Substitutions in an antibody Fv against a bacterial NIPSNAP family protein

The Fv covered a mostly helical surface of a bacterial NIPSNAP family protein, where methionine, tyrosine, alanine and proline side chains lay among acidic ones. All structures and outcomes here came from a prediction model, and real binding may differ.

Target sequence: MSAIDDDARRLVEIRAYRLKPGTRDDFHAAVTHDALPMVRAYGMDVVTHGPVPNDDNGYFLVRSFASLAELTAQEDEFYGSAPWREGPRESLVSRIETYVDTLLWLGPAAIADLRAGNPPPSVVA

Starting Fv: VH: EVQLVQSGPELKKPGASVKVSCKASGYTFTRFLMNWVRQAPGQGLEWMGWIKPSSGEPTYADDFKGRFVFSLDTSVSTAYLQISSLKAEDTAVYYCERASYDGNWGQGTLVTVSS VL: DIQVTQSPSSLSASVGDRVTITCITSTDIRKLLNWYQQKPGKVPKLLISGASTLAPGVPSRFSGSGSGTDFTLTISSLQPEDVATYYCLQFRNRLWTFGQGTKVEIK

The predicted pose of the binder on its target:
């Protein structure tokens, strides 16, 4: 492990999606315009998101949290909320075949590099 | 772009009814709850409740259970607020706002209730 | 029901002053609070979402802080165009609550 102060590390969730064929551009638009403003309003740090380069149906979302307890609390409250569940949820979930979460600890420099190196692509009209 | 365009101002007598419209464009209407917010002259903002566009199911704040009815017509992407048995204290600007946490408000509709 | 107490109800300050507006909630709402600006005769405009996230296009002199029950909107250097009424909104539960508003004026 690096000599970086452990108190500065954050828990990073990498959510890797497999999407239904042909839906990725629409999924990216819905994530960008419909979901992420809500995710941010619920206090979550959205580090980056976008299509993966090696799979036409692959997509990722990276978020950071202070702890596993914070991750659990923020995700439970958001994904259980009426504006999400009764709003855009179905339009996003209907495009997902499956997803896998990987959790790991990163320092602020590594998180900053993820943001800068992986800017979300513009939504195509 | 997301737009919420509301119907024009209304002048009504006590005891009448009014129906305010809020036409949405720039997004799929059924993807977000729609809030209604009241602001009486010189007063603060009051959350009145929301309506679920996919089902028409409303939720009302306690002070707005009764004479205030939310409805919608998905074929024209429009939400409605109907106020029956109008009273002078219903004089206010009524706003629709998309429940998306990104600041999409209608321009407001002034309802004036006067003898 | 979550009560929201906003203070002060009004204030008057000079251009360049630091302005602080607070909202206190009756129960823990984590960071589920927005701030809005309403200029005279205009519709409300979102300034801050999730207690501290600046909305697009909002000048950096605005900032939000707080978590739990105590929340603050700060204008680091008041400008003439900041004359407005400011509202917080708690949205943790299914019944949303605005603060009563803070009217900000220039001396």
């Amino acid at each position: 492990m690096s000599a970086i102060d452990d108190d500065a590390r954050r828990l990073v969730e990498i959510r890797a999606y497999r999407l239904k064929p042909g839906t990725r551009d629409d999924f990216h638009a819905a994530v960008t315009h419909d979901a992420l403003p809500m995710v941010r309003a619920y206090g979550m740090d959205v580090v980056t998101h976008g299509p993966v380069p090696n799979d036409d149906n692959g997509y990722f979302l990276v978020r950071s949290f202070a702890s596993l307890a914070e991750l659990t609390a923020q995700e439970d409250e958001f994904y259980g909320s009426a504006p999400w569940r009764e709003g855009p949820r179905e339009s996003l979930v209907s495009r997902i075949e499956t997803y896998v979460d990987t959790l790991l600890w990163l320092g602020p420099a590594a998180i900053a590099d993820l943001r800068a190196g992986n800017p979300p692509p513009s939504v195509v009209a | 772009e997301v737009q919420l365009v509301q119907s024009g101002p209304e002048l009504k007598k006590p005891g009448a009814s009014v129906k305010v419209s809020c036409k949405a464009s720039g997004y799929t209407f059924t993807r977000f709850l729609m809030n209604w917010v009241r602001q009486a002259p010189g007063q603060g903002l009051e959350w009145m409740g929301w309506i679920k566009p996919s089902s028409g199911e409303p939720t009302y704040a306690d002070d707005f259970k009764g004479r205030f009815v939310f409805s919608l017509d998905t074929s024209v992407s429009t939400a409605y607020l109907q106020i029956s048995s109008l009273k002078a204290e219903d004089t206010a600007v009524y706003y629709c706002e998309r429940a998306s946490y990104d600041g999409n408000w209608g321009q407001g509709t002034l309802v004036t209730v006067s003898s | 029901d979550i009560q929201v107490t906003q203070s002060p109800s009004s204030l008057s300050a000079s251009v360049g002053d630091r302005v602080t507006i607070t909202c206190i909630t009756s129960t823990d709402i984590r960071k589920l609070l927005n701030w809005y600006q309403q200029k005279p005769g205009k519709v409300p405009k979102l300034l801050i979402s999730g207690a501290s996230t600046l909305a697009p296009g909002v000048p950096s002199r605005f900032s939000g802080s707080g978590s739990g029950t105590d929340f603050t909107l700060t204008i680091s250097s008041l400008q003439p165009e900041d004359v407005a009424t400011y509202y917080c909104l708690q949205f943790r539960n299914r019944l949303w609550t605005f603060g009563q508003g803070t009217k900000v004026e220039i001396k």

Numbering is sequential along each chain. Binder residues are marked VH or VL, and unmarked residues belong to the target. Each design was compared with the template, the best design up to that point, initially the starting Fv.

VH F32R + VH L33K + VL F91M ranked far worse. In the template, VH F32 lay against D34, M38 and P88, VH L33 against A82, P83 and E86, and VL F91 against A41 and Y42. The variant could not be placed reliably, perhaps because two new charges faced partly nonpolar surface.

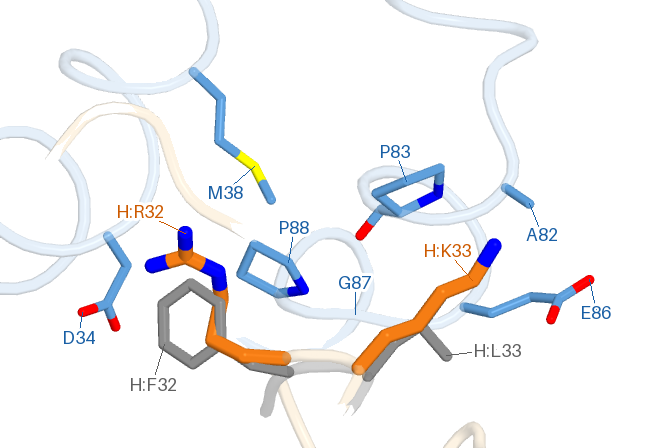
VH F32R and VH L33K on the template's pose near D34, M38 and E86, with old side chains gray, new ones orange and target residues blue. The close-ups each come from a single predicted structure, whose polar contacts are dashed; a bond that most other predictions lack is treated as absent in the text.

Predicted affinity fell sharply with VH R31I + VH W50V + VL G50Q. Isoleucine could not keep the salt bridge from VH R31 to D34, and valine offered less surface than VH W50 had laid on A82 and P83. VL G50 had only grazed R40 and A41. No dependable pose emerged to separate these effects.

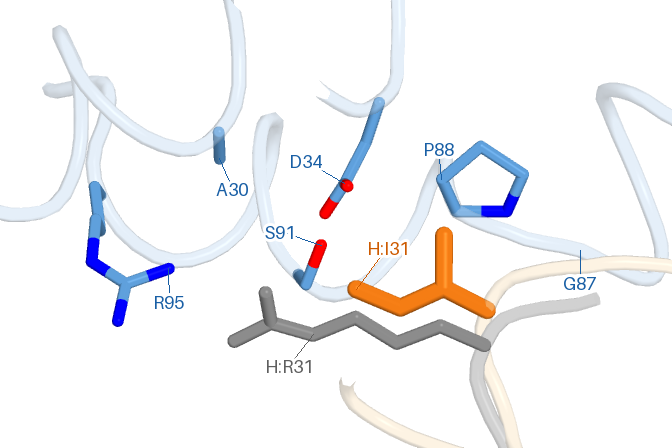
VH R31I overlaid on the template's pose near D34, S91 and R95.

VL K31S + VL F91W was computed to be strongly unfavorable. VL K31 had only brushed A41, while VL F91 rested on A41 and Y42. The larger indole may have crowded that spot, but the variant's placement was too uncertain to tell.

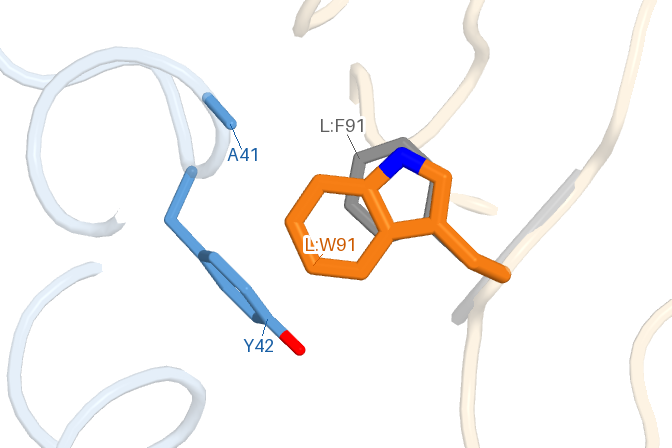
VL F91W on the template's pose beside A41 and Y42.

VH F32I + VH S100V ranked worse. Isoleucine kept the contact with D34 but lost M38 and P88, suggesting that the ring's reach mattered. Valine made no stable contact where serine had skimmed P37 and M38. VL W96 replaced VH W50 against P83, and VL S49 left A41.

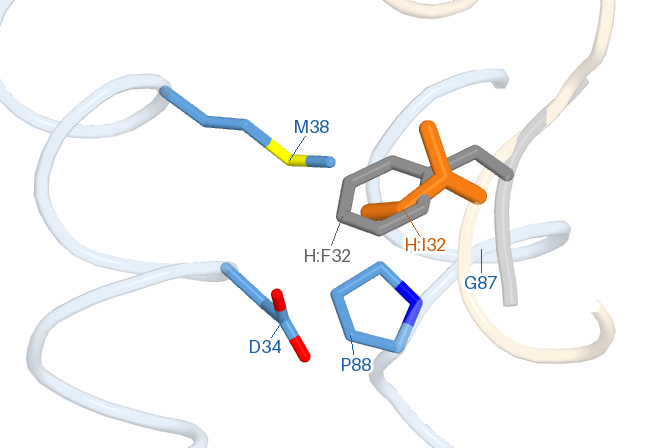
VH F32I with D34, M38 and P88.

VL R30M + VL T53Y + VL F91L was predicted to be very harmful. VL R30 had formed a salt bridge with E77 and touched A73 and Q74, while VL T53 lay at the fringe near R40. With those changed and the VL F91 ring gone from A41 and Y42, no convincing complex was found.

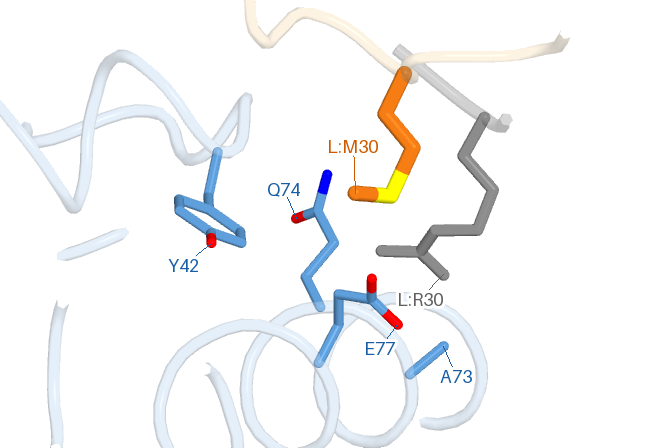
VL R30M near A73, Q74 and E77.

VH P53T + VL R30G ranked far better and became the template. VH position 53 had no lasting target contact before or after, and glycine gave up the arginine's salt bridge, barely reaching E77. The gains lay elsewhere: VH K52 formed a salt bridge with E86, and VH Y101 met F78 and hydrogen-bonded to S81. Meanwhile VH W50 left A82 and P83, and VH L33 left P83. Altered loop flexibility may have let the Fv settle differently, though neither substitution could be credited alone.

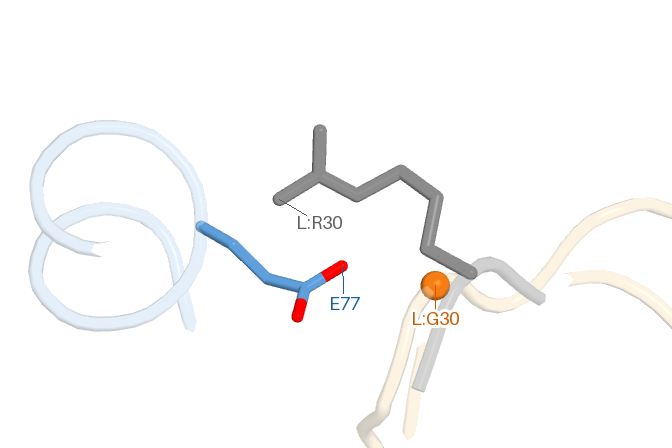
VL R30G near E77, with the old binder laid onto the new pose.

With VH R31H + VH S100D, predicted affinity dropped steeply and the pose became uncertain. Histidine, shorter and mostly neutral, was probably a poor replacement in the salt bridge to D34. Aspartate also put a charge where serine had lightly touched the nonpolar M38.

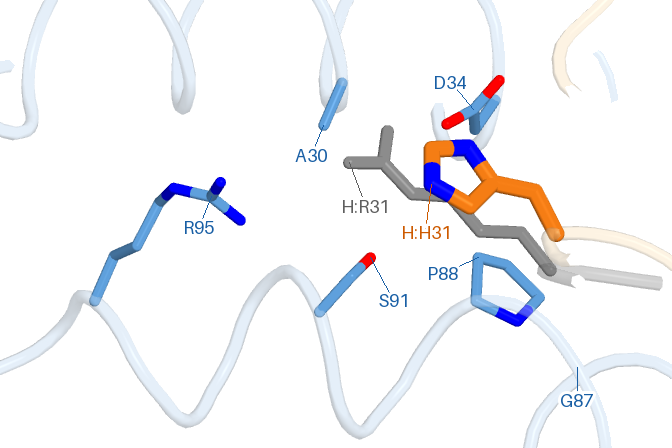
VH R31H on the template's pose near D34, S91 and R95.

VH L33I + VL L32A was far inferior by the score. VH L33 had contacted A82 and E86, and VL L32 had covered Y42, E77 and S81. Branching near the backbone in one and truncation in the other may have spoiled the fit, and no reliable pose remained.

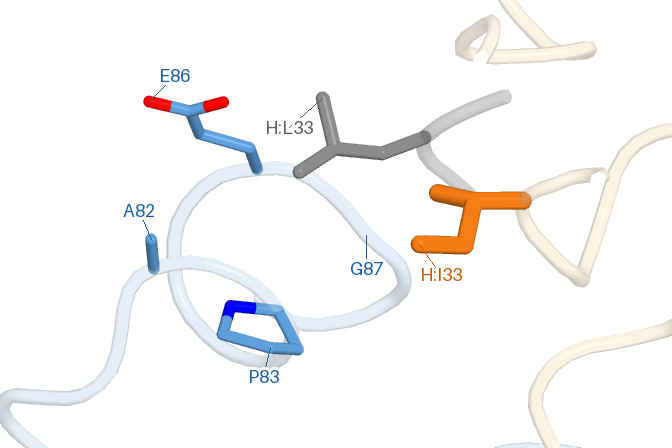
VH L33I near A82, P83 and E86.

VL K31H + VL L32I also ranked far worse. The Fv shifted, and neither new residue held a target contact. The backbone hydrogen bond from VL K31 to E77 disappeared, along with the leucine's packing on Y42, E77 and S81 and the salt bridge from VL R92 to E77. This stretch of CDR-L1 seemed to need a precise shape.

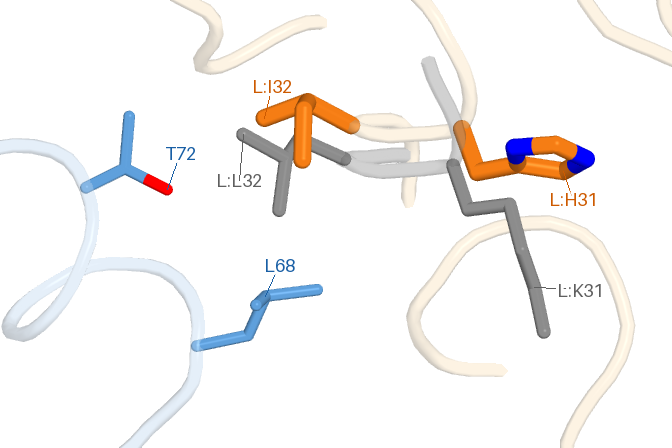
VL L32I and VL K31H with L68 and T72, the old binder laid onto the new pose.

VH S100A + VL R92W was computed to be highly unfavorable, with no trustworthy placement. The serine had made only glancing contact with M38, whereas VL R92 supplied the remaining salt bridge to E77. Losing that charge pair was the likelier cause, though it was not tested alone.

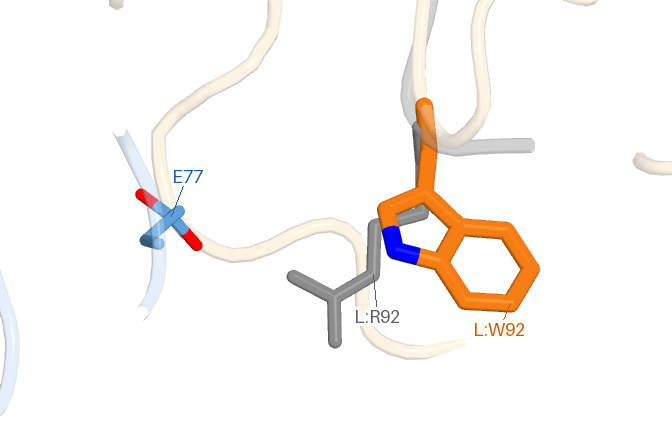
VL R92W on the template's pose beside E77.

Predicted affinity fell with VH L33W + VL R94N. Tryptophan kept A82 but traded E86 for P83, and asparagine also settled on P83, where arginine had grazed E86. The pose moved, bringing VH D102 onto P37, VL K31 onto G43 and VL F91 onto A41. These gains apparently did not offset the packing lost between VH K52 and E86 and between VH R31 and S91.

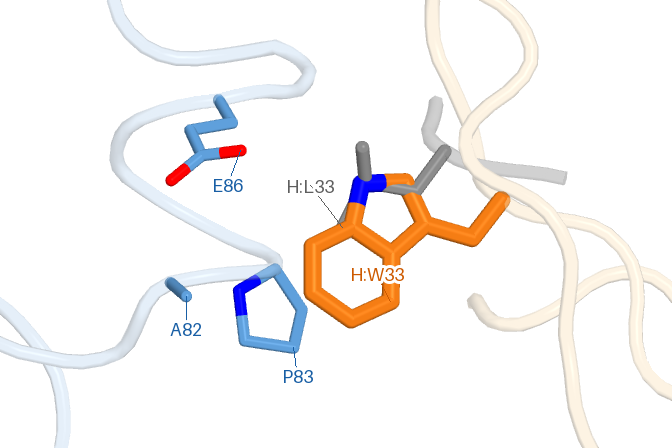
VH L33W with A82, P83 and E86.

VH L33I + VL K31N ranked far worse and gave no credible complex. Leucine had lain on A82 and E86, and lysine had bonded to E77 through its backbone, which asparagine could in principle also do. This second setback with VH L33I cast suspicion on isoleucine without isolating it.

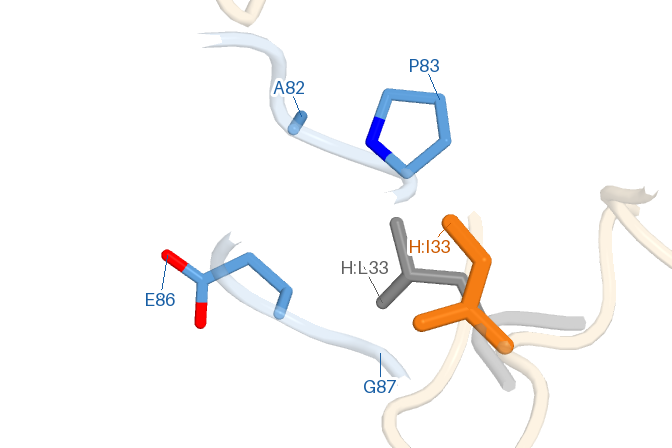
VH L33I overlaid on the template's pose near A82 and E86.

VH A99I + VL T53L was predicted to be severely harmful. Both enlarged small residues, the alanine just reaching P83 and the threonine resting on A41. There may have been too little room, but no firm pose was available to show a clash.

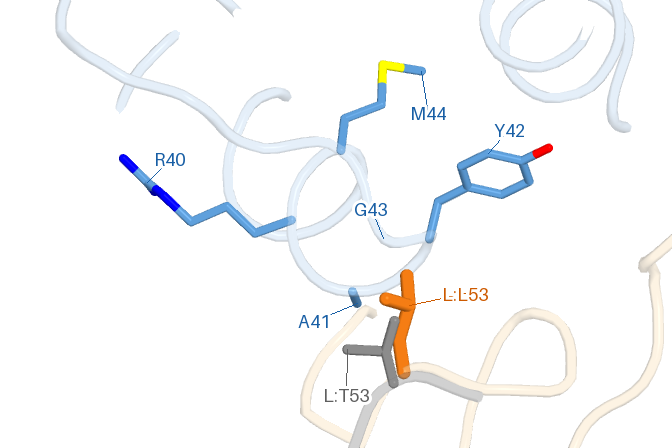
VL T53L on the template's pose near R40, A41 and Y42.

VH L33R + VL R94K lowered predicted affinity greatly and left the placement unresolved. Lysine preserved the charge of VL R94, which had hardly touched E86. Arginine replaced leucine's nonpolar contact with A82, and may have competed for E86 with VH K52.

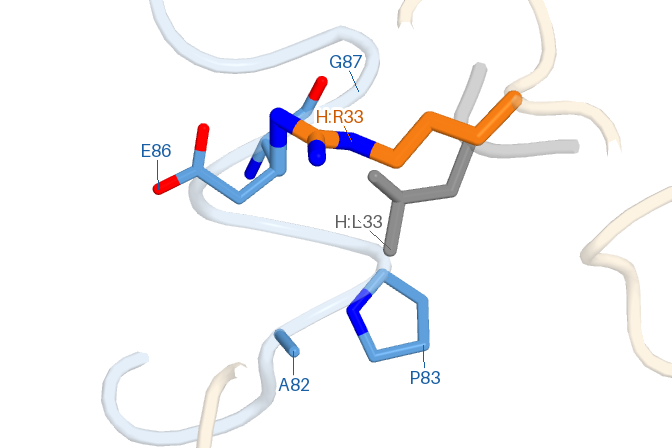
VH L33R on the template's pose near A82, P83 and E86.

VH A99P + VH Y101F + VH D102Y ranked better and was carried forward as the template. Phenylalanine lost the hydrogen bond to S81 but kept M38, Y42, F78 and P83 and added A41. Where aspartate had made no stable contact, tyrosine lay on P37 and M38 and hydrogen-bonded to the D34 backbone. Proline lost alanine's faint touch on P83 but may have stiffened CDR-H3. VH S100 came onto P83 and VL K31 bonded to the Y42 backbone, while VH L33 left A82. Fuller aromatic cover of the nonpolar patch plausibly explained the joint gain.

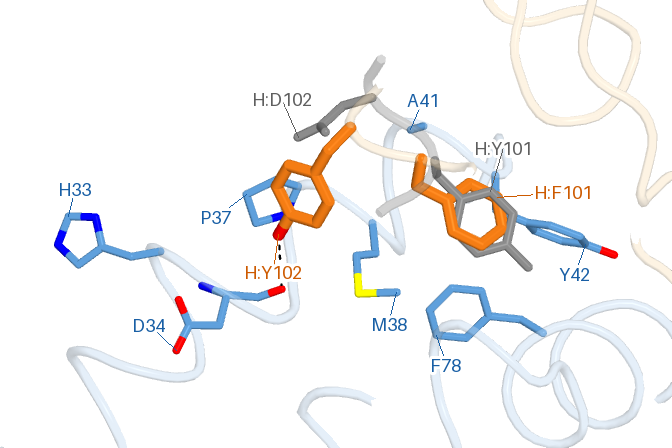
VH Y101F and VH D102Y with D34, P37, M38, Y42 and F78.

VH K52F + VH T53P + VH Y102N was far inferior by the score, and its pose was unreliable. It removed both the salt bridge to E86 and the ring on P37 and M38 whose side chain could reach the D34 backbone. It also restored proline at a position without target contact. Any of these could have contributed.

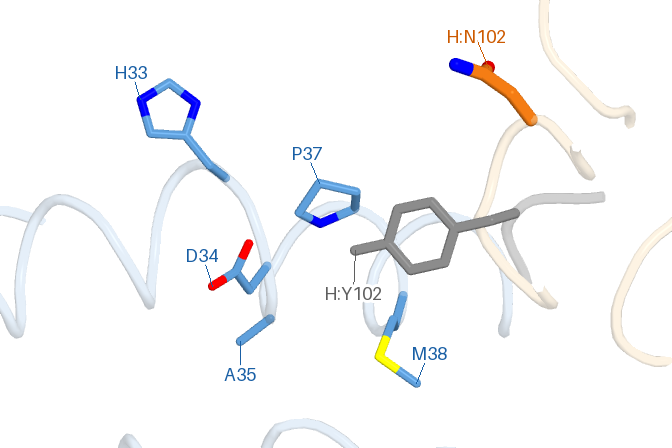
VH Y102N on the template's pose near D34, P37 and M38.

VH S100M + VH F101W + VL I29H ranked far worse. Serine had sat against P83 and phenylalanine among M38, A41, Y42, F78 and P83, while isoleucine only skirted E77. Enlarging both CDR-H3 residues may have overfilled the site, although no dependable structure confirmed it.

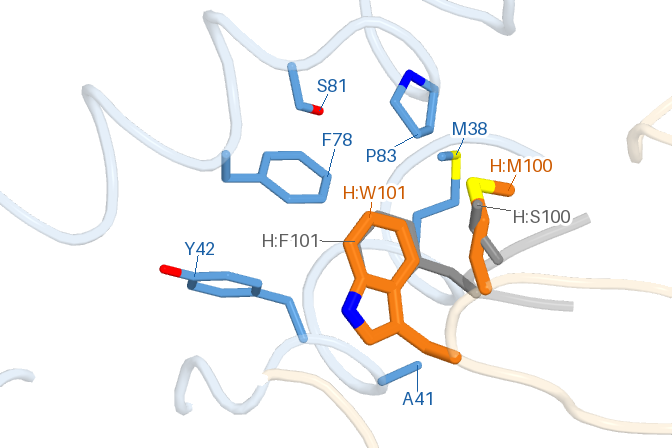
VH F101W and VH S100M among M38, Y42, F78 and P83.

The best design overall carried VH P53T + VH A99P + VH Y101F + VH D102Y + VL R30G. It ranked far better than the start, and its interface was predicted with confidence.

Final Fv: VH: EVQLVQSGPELKKPGASVKVSCKASGYTFTRFLMNWVRQAPGQGLEWMGWIKTSSGEPTYADDFKGRFVFSLDTSVSTAYLQISSLKAEDTAVYYCERPSFYGNWGQGTLVTVSS VL: DIQVTQSPSSLSASVGDRVTITCITSTDIGKLLNWYQQKPGKVPKLLISGASTLAPGVPSRFSGSGSGTDFTLTISSLQPEDVATYYCLQFRNRLWTFGQGTKVEIK

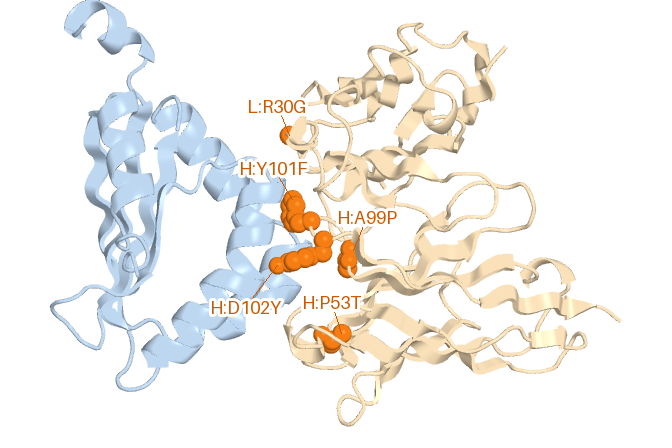
The final complex, with the target pale blue, the binder pale orange and side chains that differ from the start as orange spheres.

The predictions favored an aromatic center flanked by positive charges. VH F101 covered M38, A41, Y42, F78 and P83, while VH Y102 reached P37 and the D34 backbone. Around them, VH R31 paired with D34, VH K52 with E86 and VL R92 with E77. VH F32 supplied a ring against D34 and P88, VL F91 and VL W96 met P83, and VL K31 and VL L32 held Y42 and E77. Glycine served at VL position 30, so not every starting salt bridge was needed.

The predictions disfavored removing the three retained salt bridges, replacing leucine at VH position 33 or VL position 32, exchanging VH F32 or VL F91, and adding bulk at VH positions 100 and 101 or VL position 53. Because every design combined substitutions, these preferences remained inferences about the individual positions.